# Nanobody design against a Thermoleptolyngbya peptidoglycan-binding protein

Target, a peptidoglycan-binding protein from Thermoleptolyngbya (possibly a single domain): MKTVYSLQQFIAVLSGLGYFANSDANSDSLQNNPQPEQRKGQSQRARDDLQLAICTFQAHYGLPLTGEADQPTQEKARQLIRNLHHGLKQTVSPDLSISEFYGPRTVSAVQQFQAQHRLPATGVATASVRSAIEEDLKQQLRQALGRAGNRRTPCPCAN

Starting nanobody, numbered sequentially along the chain: QVQLVESGGGLVQAGGSLRLSCAASGIDVEKNLMAWYRQDPGKQRALVARIITDDNIKYDDSVKGRFTISRDNAKNTVHLQMNSLKPEDTAVYYCNAYEFQRIRRYWGQGTQVTVSS

The predicted pose of the binder on its target:
């Protein structure tokens, strides 16, 4: 059975992947019940920001520019989140369960990776952060294969 | 280098029509968000119309039914057909592009539209 994101879950996924234009979680209008005038203005801006984030995501992955969280868009997001969790589990968070959601444990694991690599600990897994996780995993695999297949001394230079 | 060049502004009587054009270079109008904004003296720019695809178009409520945004992908040009013009449509109109791949906005220099009573 495929996961179907709620609106809140999908916003969290896009924001976590770095596609929401205003990614400041403390200023997220969905957390508070502002004054009526502010709520109306924030609701319109929030819908526009979400549509723009969706279209940006769609463009980056060659999807139709519907501006909607349609089936192909959600499937790509699920794939990216699963890949992210696999990478985090293998690098910084062995106890992380693999899921398709961008929740508090995902945020914490991303922050942990960022801190370990001297990056700003935003908890946002942008494309560059996700690439860094993949490179770290490649490095670990190279080191593990080197230890398993070779107990060589440092360069045996005739000197 | 992205450039947006507006044309088609001018002076027109109330009830008349104008067609604004925005010639784009360095950006593909078919693959990105294209928009028209207006600016009144001393105010912030306000969205008039935007197009993402032929099936994804948005208009400000004050211009619905009177203005039509469209694009000519072969000429890499975006248009705003402005019908039934009113004096309150008087403003400087700007072409805007949002480039999805680079997450960047670009602005034209603007074209004056003046609607007399």
């Amino acid at each position: 059975m495929k996961t179907v994101y709620s609106l809140q879950q999908f916003i969290a996924v896009l924001s976590g992947l770095g596609y929401f234009a205003n990614s400041d979680a403390n200023s997220d209008s969905l957390q508070n019940n502002p004054q009526p005038e502010q709520r109306k203005g924030q609701s319109q801006r929030a819908r526009d920001d979400l549509q723009l984030a969706i279209c940006t995501f769609q463009a980056h992955y060659g999807l139709p520019l519907t501006g909607e969280a349609d089936q192909p868009t959600q499937e790509k997001a699920r794939q990216l989140i699963r890949n992210l969790h696999h990478g985090l589990k293998q690098t910084v968070s062995p106890d992380l369960s693999i899921s398709e959601f961008y929740g508090p444990r995902t945020v914490s694991a991303v922050q942990q990776f960022q801190a370990q690599h001297r990056l700003p600990a935003t908890g946002v897994a942008t494309a560059s952060v996700r690439s860094a996780i993949e490179e770290d995993l490649k490095q670990q695999l190279r080191q593990a294969l080197g230890r398993a297949g070779n107990r060589r001394t440092p360069c045996p230079c005739a000197n | 280098q992205v450039q947006l060049v507006e044309s088609g502004g001018g002076l027109v009587q109330a009830g008349g029509s104008l067609r604004l054009s925005c010639a784009a270079s360095g950006i593909d109008v078919e693959k990105n968000l294209m928009a028209w904004y207006r600016q009144d003296p001393g105010k912030q720019r306000a969205l008039v119309a935007r197009i993402i695809t032929d099936d994804n178009i948005k208009y400000d409520d004050s211009v619905k039914g009177r203005f039509t945004i469209s694009r000519d992908n072969a000429k890499n040009t975006v248009h705003l057909q402005m019908n039934s013009l009113k004096p309150e449509d008087t403003a400087v109109y700007y072409c805007n592009a949002y480039e999805f791949q680079r997450i960047r906005r670009y602005w034209g220099q603007g074209t004056q539209v003046t609607v007399s009573s």

All structures and binding outcomes here were computed predictions, and none was measured.

## Candidate 1: L33I/N56Q

In the starting design, the first incumbent, CDR1 residue Leu33 grazed target Leu52, and CDR2 residue Asn56 hydrogen-bonded to the backbone of target Thr66. The candidate was predicted to bind much more weakly. It could not be placed reliably on the target, so no contacts explained the loss or showed which edit caused it.

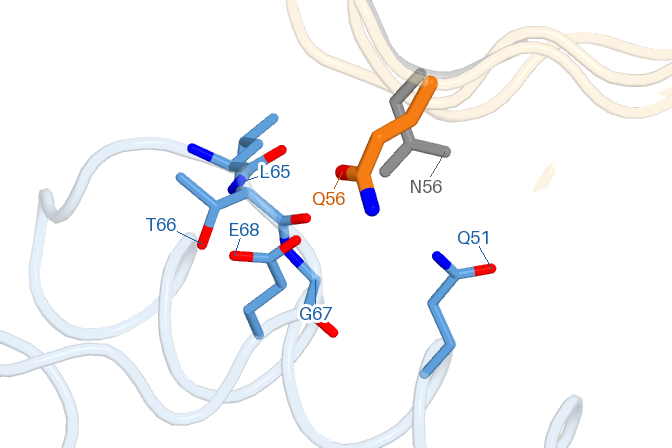
N56Q laid onto the earlier pose near target Gln51, Leu65 and Thr66, with the old side chain gray, the new one orange and target residues blue. The close-ups each come from a single predicted structure, whose polar contacts are dashed; the text goes by what most predictions agree on, which may be fewer bonds.

## Candidate 2: Q101T

Gln101, in CDR3, lay against target His60 and made backbone hydrogen bonds with it and Ala59. With threonine, predicted affinity was lower. The hydrogen bonds disappeared and His60 was only brushed, suggesting that the side chain was too short to cover the ring.

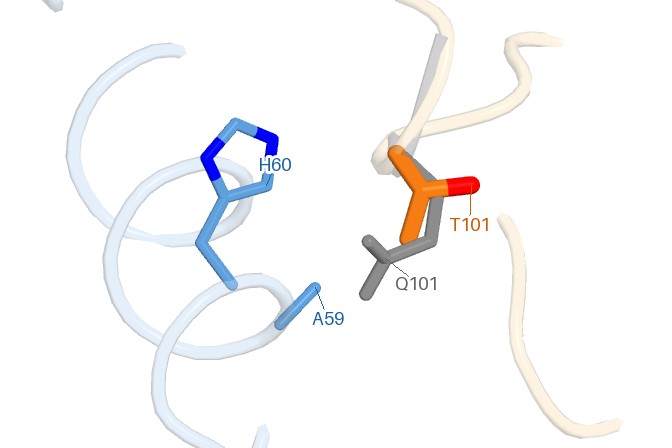
Q101T beside target Ala59 and His60.

## Candidate 3: K58R/Q101M

Lys58, in CDR2, formed a salt bridge with target Asp48, while Gln101 sat on target His60. The calculation favored this pair, which became the incumbent. Arg58 kept the salt bridge, and Met101 rested on His60 without glutamine's hydrogen bonds. Arginine offers a broader charged group and methionine a long nonpolar surface, so either might have helped.

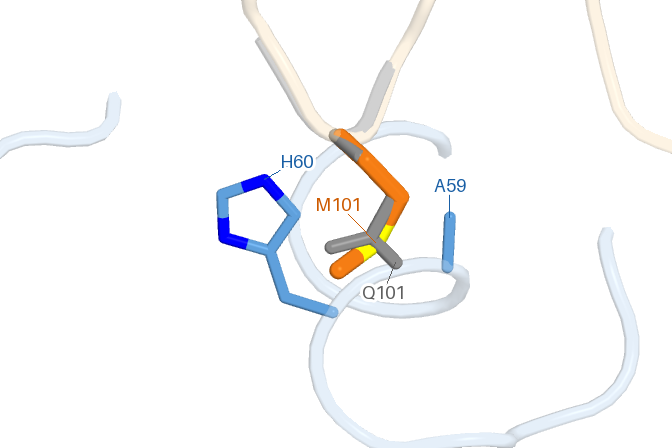
Q101M beside target Ala59 and His60, with the old binder laid onto the new pose.

## Candidate 4: I103M

Ile103, in CDR3, contacted Thr56 on a target helix. The methionine variant was expected to be a stronger binder and was carried forward. Met103 retained Thr56 and also reached target Tyr19 and His60. Its longer, flexible chain probably bridged the helix and the neighboring loop better than isoleucine could.

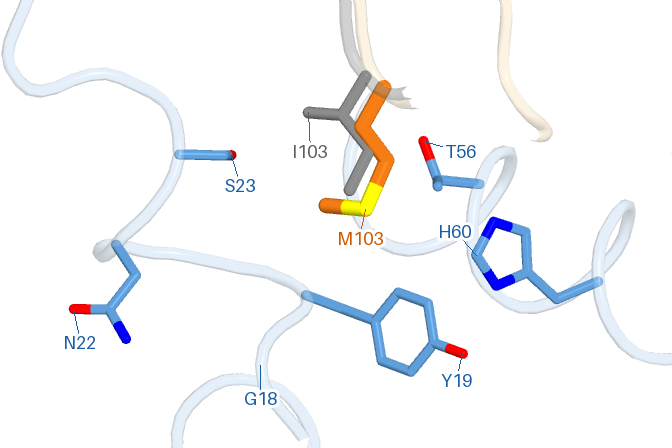
I103M among target Tyr19, Thr56 and His60.

## Candidate 5: N56Q/M101T

In the incumbent, Asn56 only skimmed target Gln51 and Thr66, and Met101 lay on target His60 with a backbone hydrogen bond to it. Together the edits were computed to be unfavorable. Gln56 hydrogen-bonded to the Thr66 backbone and binder Arg50 gained a salt bridge to target Asp48, but Thr101 left His60 for Ala59. Losing His60 was a plausible cause, as in candidate 2, though the edits were not separated here.

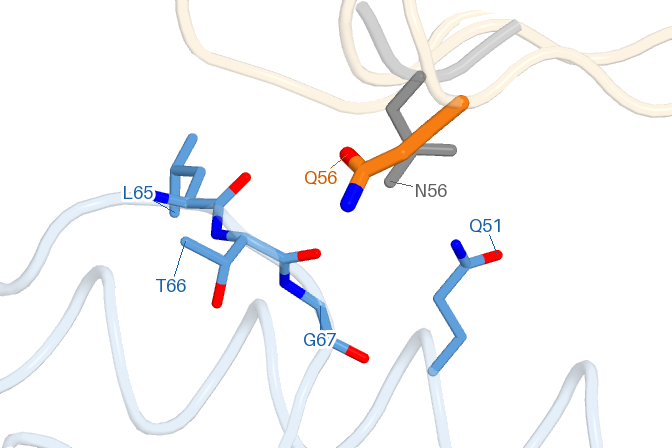
N56Q near target Gln51, Leu65, Thr66 and Gly67.

## Candidate 6: N56L

This edit replaced Asn56, with its faint contact to target Gln51 and Thr66, by a nonpolar residue of similar size. The candidate was predicted to bind more tightly and took over as incumbent. Leu56 settled against Thr66. Binder Arg50 also engaged target Asp48 and binder Phe100 reached target Leu52, although binder Ile52 lost target Leu65. Leucine may have suited this loop edge better than a barely engaged amide, and the adjustments elsewhere may have contributed.

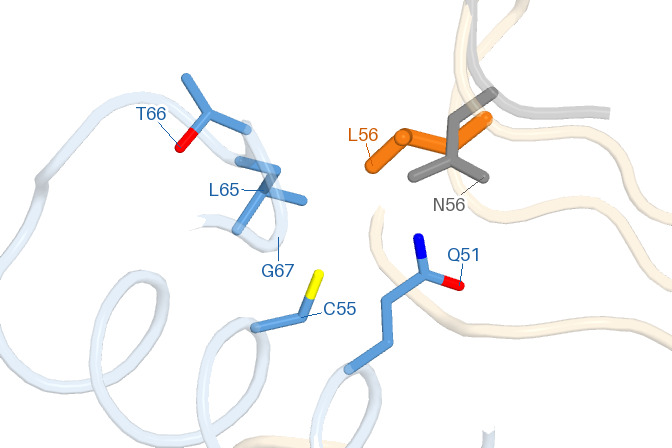
N56L near target Gln51, Cys55, Leu65 and Thr66.

## Candidate 7: R58K/M103I

Arg58 lay along target Gln44 and Asp48, salt-bridging the latter, and Met103 spanned target Tyr19, Thr56 and His60. Predicted affinity fell when both reverted. The pose moved, Lys58 kept Asp48 but lost Gln44, and Ile103 traded Tyr19 for Ala25. New salt bridges from binder Arg50 and Arg105 to target Asp28 evidently did not compensate. Given candidate 4, removing Met103 probably explained at least part of the drop.

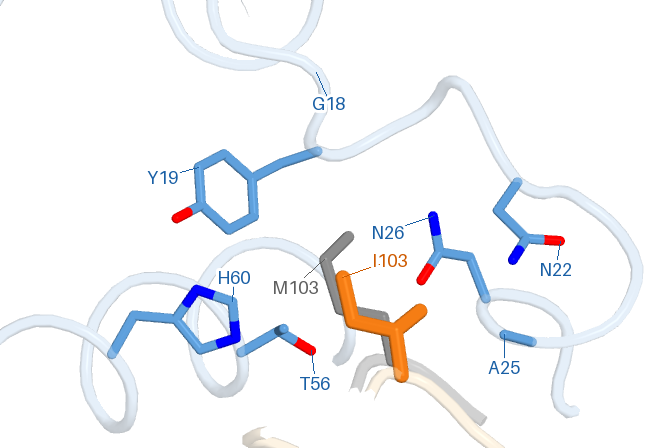
M103I near target Tyr19, Ala25, Thr56 and His60.

## Candidate 8: R50S

Arg50, in CDR2, rested on target Asp48 and hydrogen-bonded to its backbone and to target Gln51. Serine was strongly disfavored by the calculation. Ser50 made no lasting contact, and binder Arg58 no longer lay against Asp48. This polar stretch of helix appeared to need arginine's reach and hydrogen-bond donors.

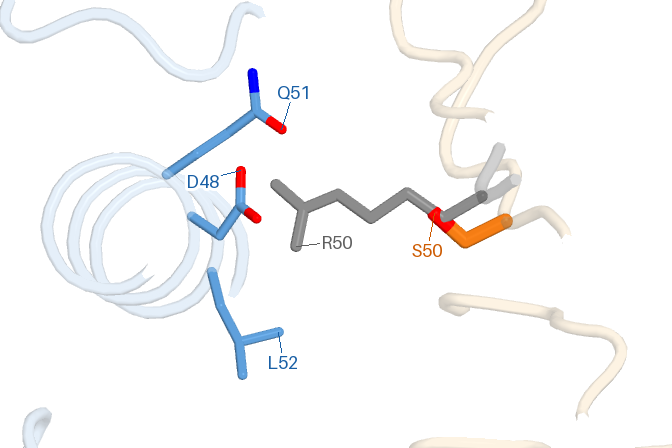
R50S facing target Asp48, Gln51 and Leu52.

## Candidate 9: Y98F

Tyr98, in CDR3, leaned on target Leu52. Removing its hydroxyl left predicted affinity about the same, and the incumbent stayed. Phe98 kept Leu52 and added target Ala21, which suggested that the nonpolar contact mattered and the hydroxyl was dispensable.

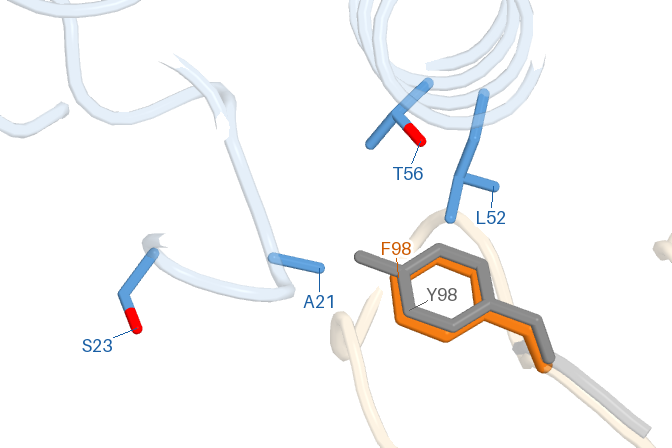
Y98F near target Ala21 and Leu52.

## Candidate 10: L33I

Leu33, only marginally in contact with target Leu52, was now changed alone. This variant was expected to be a much weaker binder. Ile33 touched Leu52 just as lightly, so its own contacts did not explain the result. Elsewhere, binder Arg50 lost target Asp48, and binder Phe100 exchanged target Leu52 for Leu65. Branching near the backbone may have disturbed neighboring binder side chains, and this edit could have sufficed for the outcome of candidate 1.

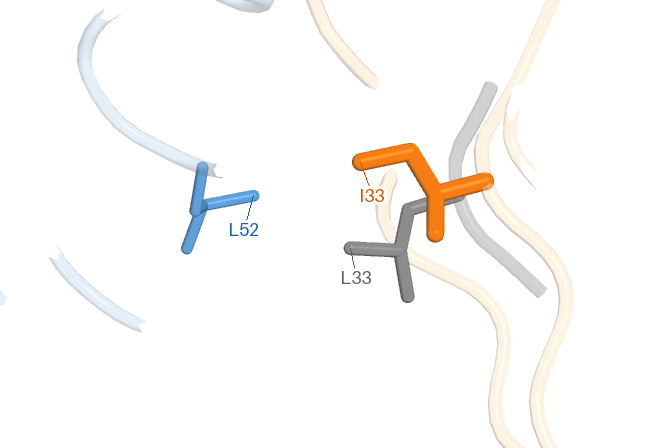
L33I beside target Leu52.

## Candidate 11: F100R

Phe100, in CDR3, covered target Leu52, Cys55, Thr56 and Ala59, and its backbone hydrogen-bonded to target His60. Predicted affinity was far lower with arginine. Arg100 kept only Ala59 and the hydrogen bond, while binder Leu56 and Arg58 lost target Thr66 and Gln44, respectively. A charged group was probably a poor match for this largely nonpolar helix face.

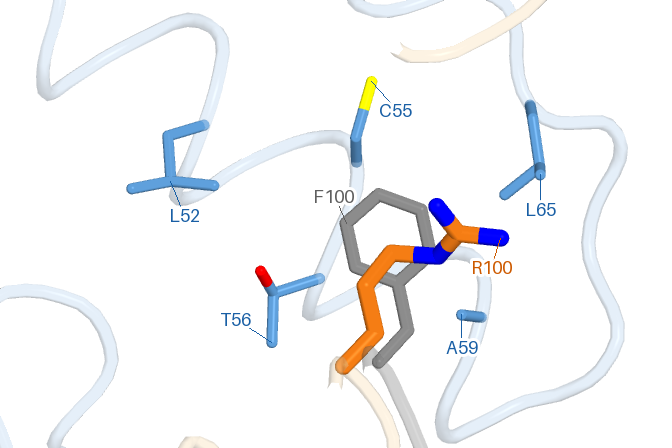
F100R over target Leu52, Cys55, Thr56 and Ala59.

## Candidate 12: F100L

Leucine replaced Phe100 on the same patch, from target Leu52 to Ala59. The calculation showed no clear preference, and Phe100 was retained. In a shifted pose, Leu100 kept target Thr56, Ala59 and the His60 hydrogen bond, while binder Leu33 closed in on target Leu52. The site seemed to need a nonpolar side chain, though not necessarily an aromatic one.

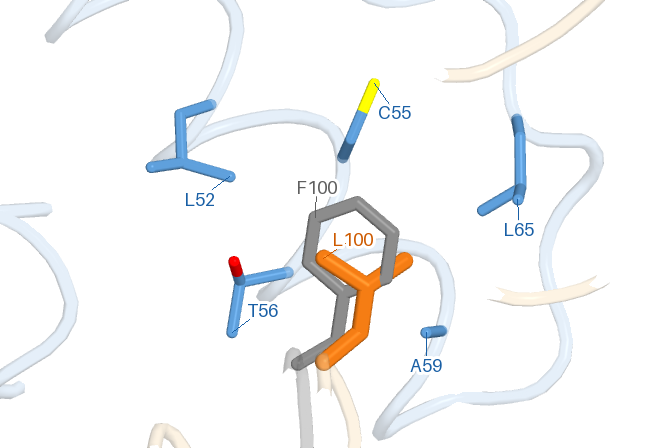
F100L over target Leu52, Cys55, Thr56 and Ala59.

## Candidate 13: Y98D

Aspartate replaced the Tyr98 ring that rested on target Leu52. The edit was computed to be highly unfavorable. The binder changed position, and Asp98 hardly reached Leu52. A short, charged side chain likely paid a cost for shedding water there while offering little nonpolar contact.

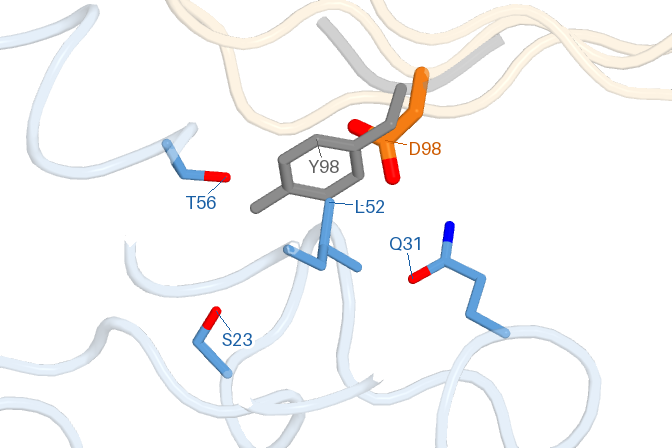
Y98D near target Ser23, Gln31, Leu52 and Thr56.

## Candidate 14: M101T

Met101 lay across target Ala59 and His60, with a backbone hydrogen bond to His60. The threonine variant was predicted to bind more weakly. Thr101 kept the hydrogen bond but covered neither residue, and binder Phe100 lost target Leu52. Since threonine also trailed glutamine, side-chain length seemed to matter here.

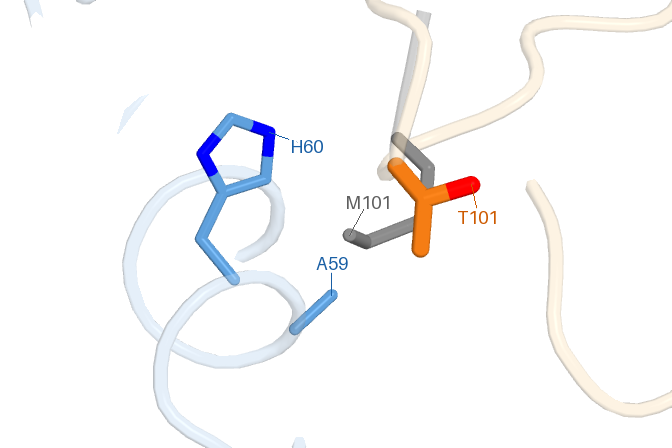
M101T beside target Ala59 and His60.

## Candidate 15: L56N/R58K

Leu56 contacted target Thr66, and Arg58 contacted target Gln44 and salt-bridged Asp48. Restoring both starting residues was disfavored by the calculation. The pose shifted, Asn56 merely skimmed target Gln51, Leu65 and Thr66, and Lys58 kept only the salt bridge. The Arg50 and Phe100 contacts that the binder had gained in candidate 6 also vanished. Losing Leu56 may have been enough, leaving the role of Arg58 unresolved.

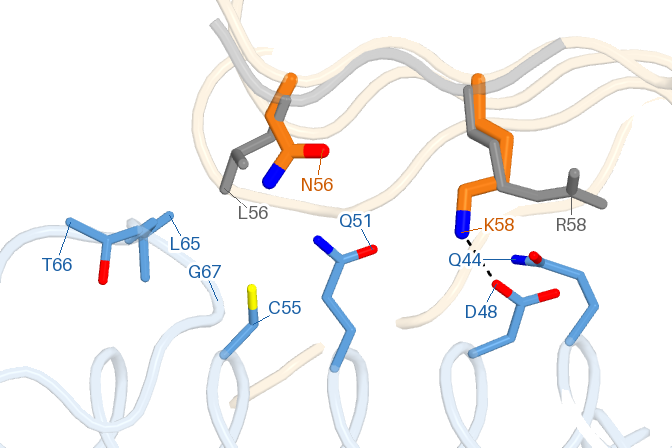
L56N/R58K near target Gln44, Asp48, Gln51 and Thr66.

## Candidate 16: L56F/R58Y

Aromatic residues replaced Leu56, on target Thr66, and Arg58, on target Gln44 and Asp48. A weaker binder was expected from this combination. Phe56 spread over target Gln51, Cys55, Thr66 and Gly67, but Tyr58 found no stable partner, and binder Arg50 lost Asp48. The missing salt bridge may have outweighed the wider nonpolar contact, although neither edit was tried alone.

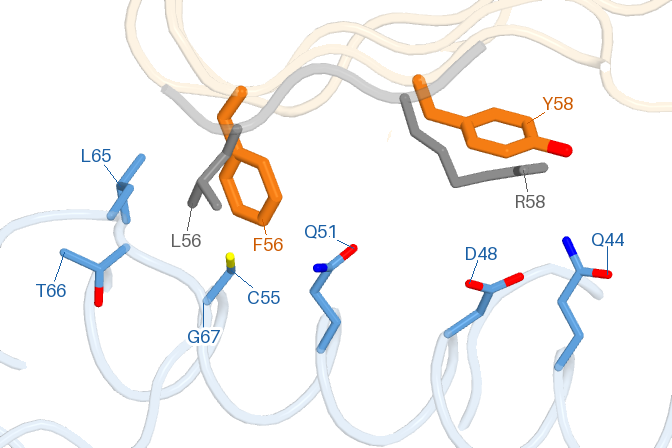
L56F/R58Y near target Asp48, Gln51, Cys55 and Thr66.

## Candidate 17: Y98V

Valine replaced Tyr98 against target Leu52. Predicted affinity was essentially unchanged, so tyrosine remained. Val98 kept Leu52 and touched target Asn22, to which binder Met103 and Arg105 also formed hydrogen bonds. With phenylalanine and valine tolerated and aspartate not, nonpolar character appeared more important than size.

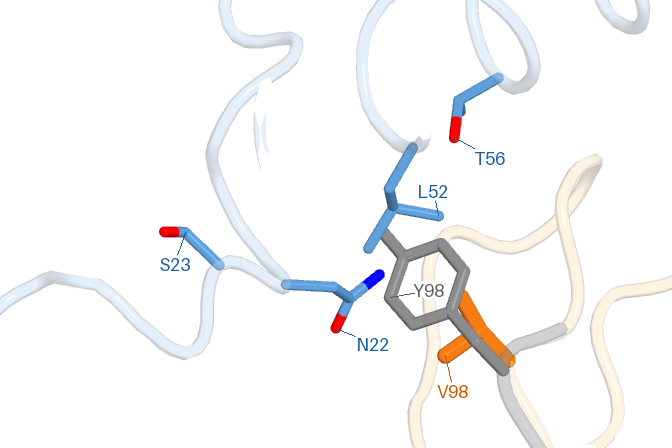
Y98V near target Asn22 and Leu52.

## The final design

The best design overall was candidate 6, carrying N56L/K58R/Q101M/I103M. It was predicted to bind much more tightly than the starting nanobody, with a confidently modelled interface.

Final sequence: QVQLVESGGGLVQAGGSLRLSCAASGIDVEKNLMAWYRQDPGKQRALVARIITDDLIRYDDSVKGRFTISRDNAKNTVHLQMNSLKPEDTAVYYCNAYEFMRMRRYWGQGTQVTVSS

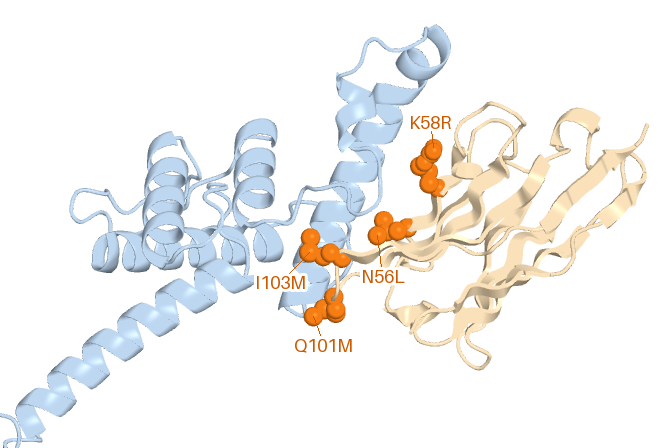
The final complex, with the target pale blue, the binder pale orange and side chains that differ from the start as orange spheres.

## What the predictions favored

On the target's helical face from Leu52 to His60, the predictions favored nonpolar contact: phenylalanine or leucine at binder position 100, and tyrosine, phenylalanine or valine at 98. Long side chains did best around target His60, with methionine preferred to threonine at binder position 101 and to isoleucine at 103.

The polar patch at target Asp48 and Gln51 called for binder Arg50 and probably a positive charge at 58, although arginine's advantage over lysine was never isolated. Leucine at binder position 56 suited target Thr66. Binder Ile52, Thr53 and Arg104 were never varied, but respectively contacted target Gln51 and Cys55, touched Leu65 and salt-bridged Asp24.

The changes to avoid, by these predictions, were arginine at binder position 100, aspartate at 98, short side chains at 50 or 101, and isoleucine at 33, where leucine mattered despite hardly touching the target.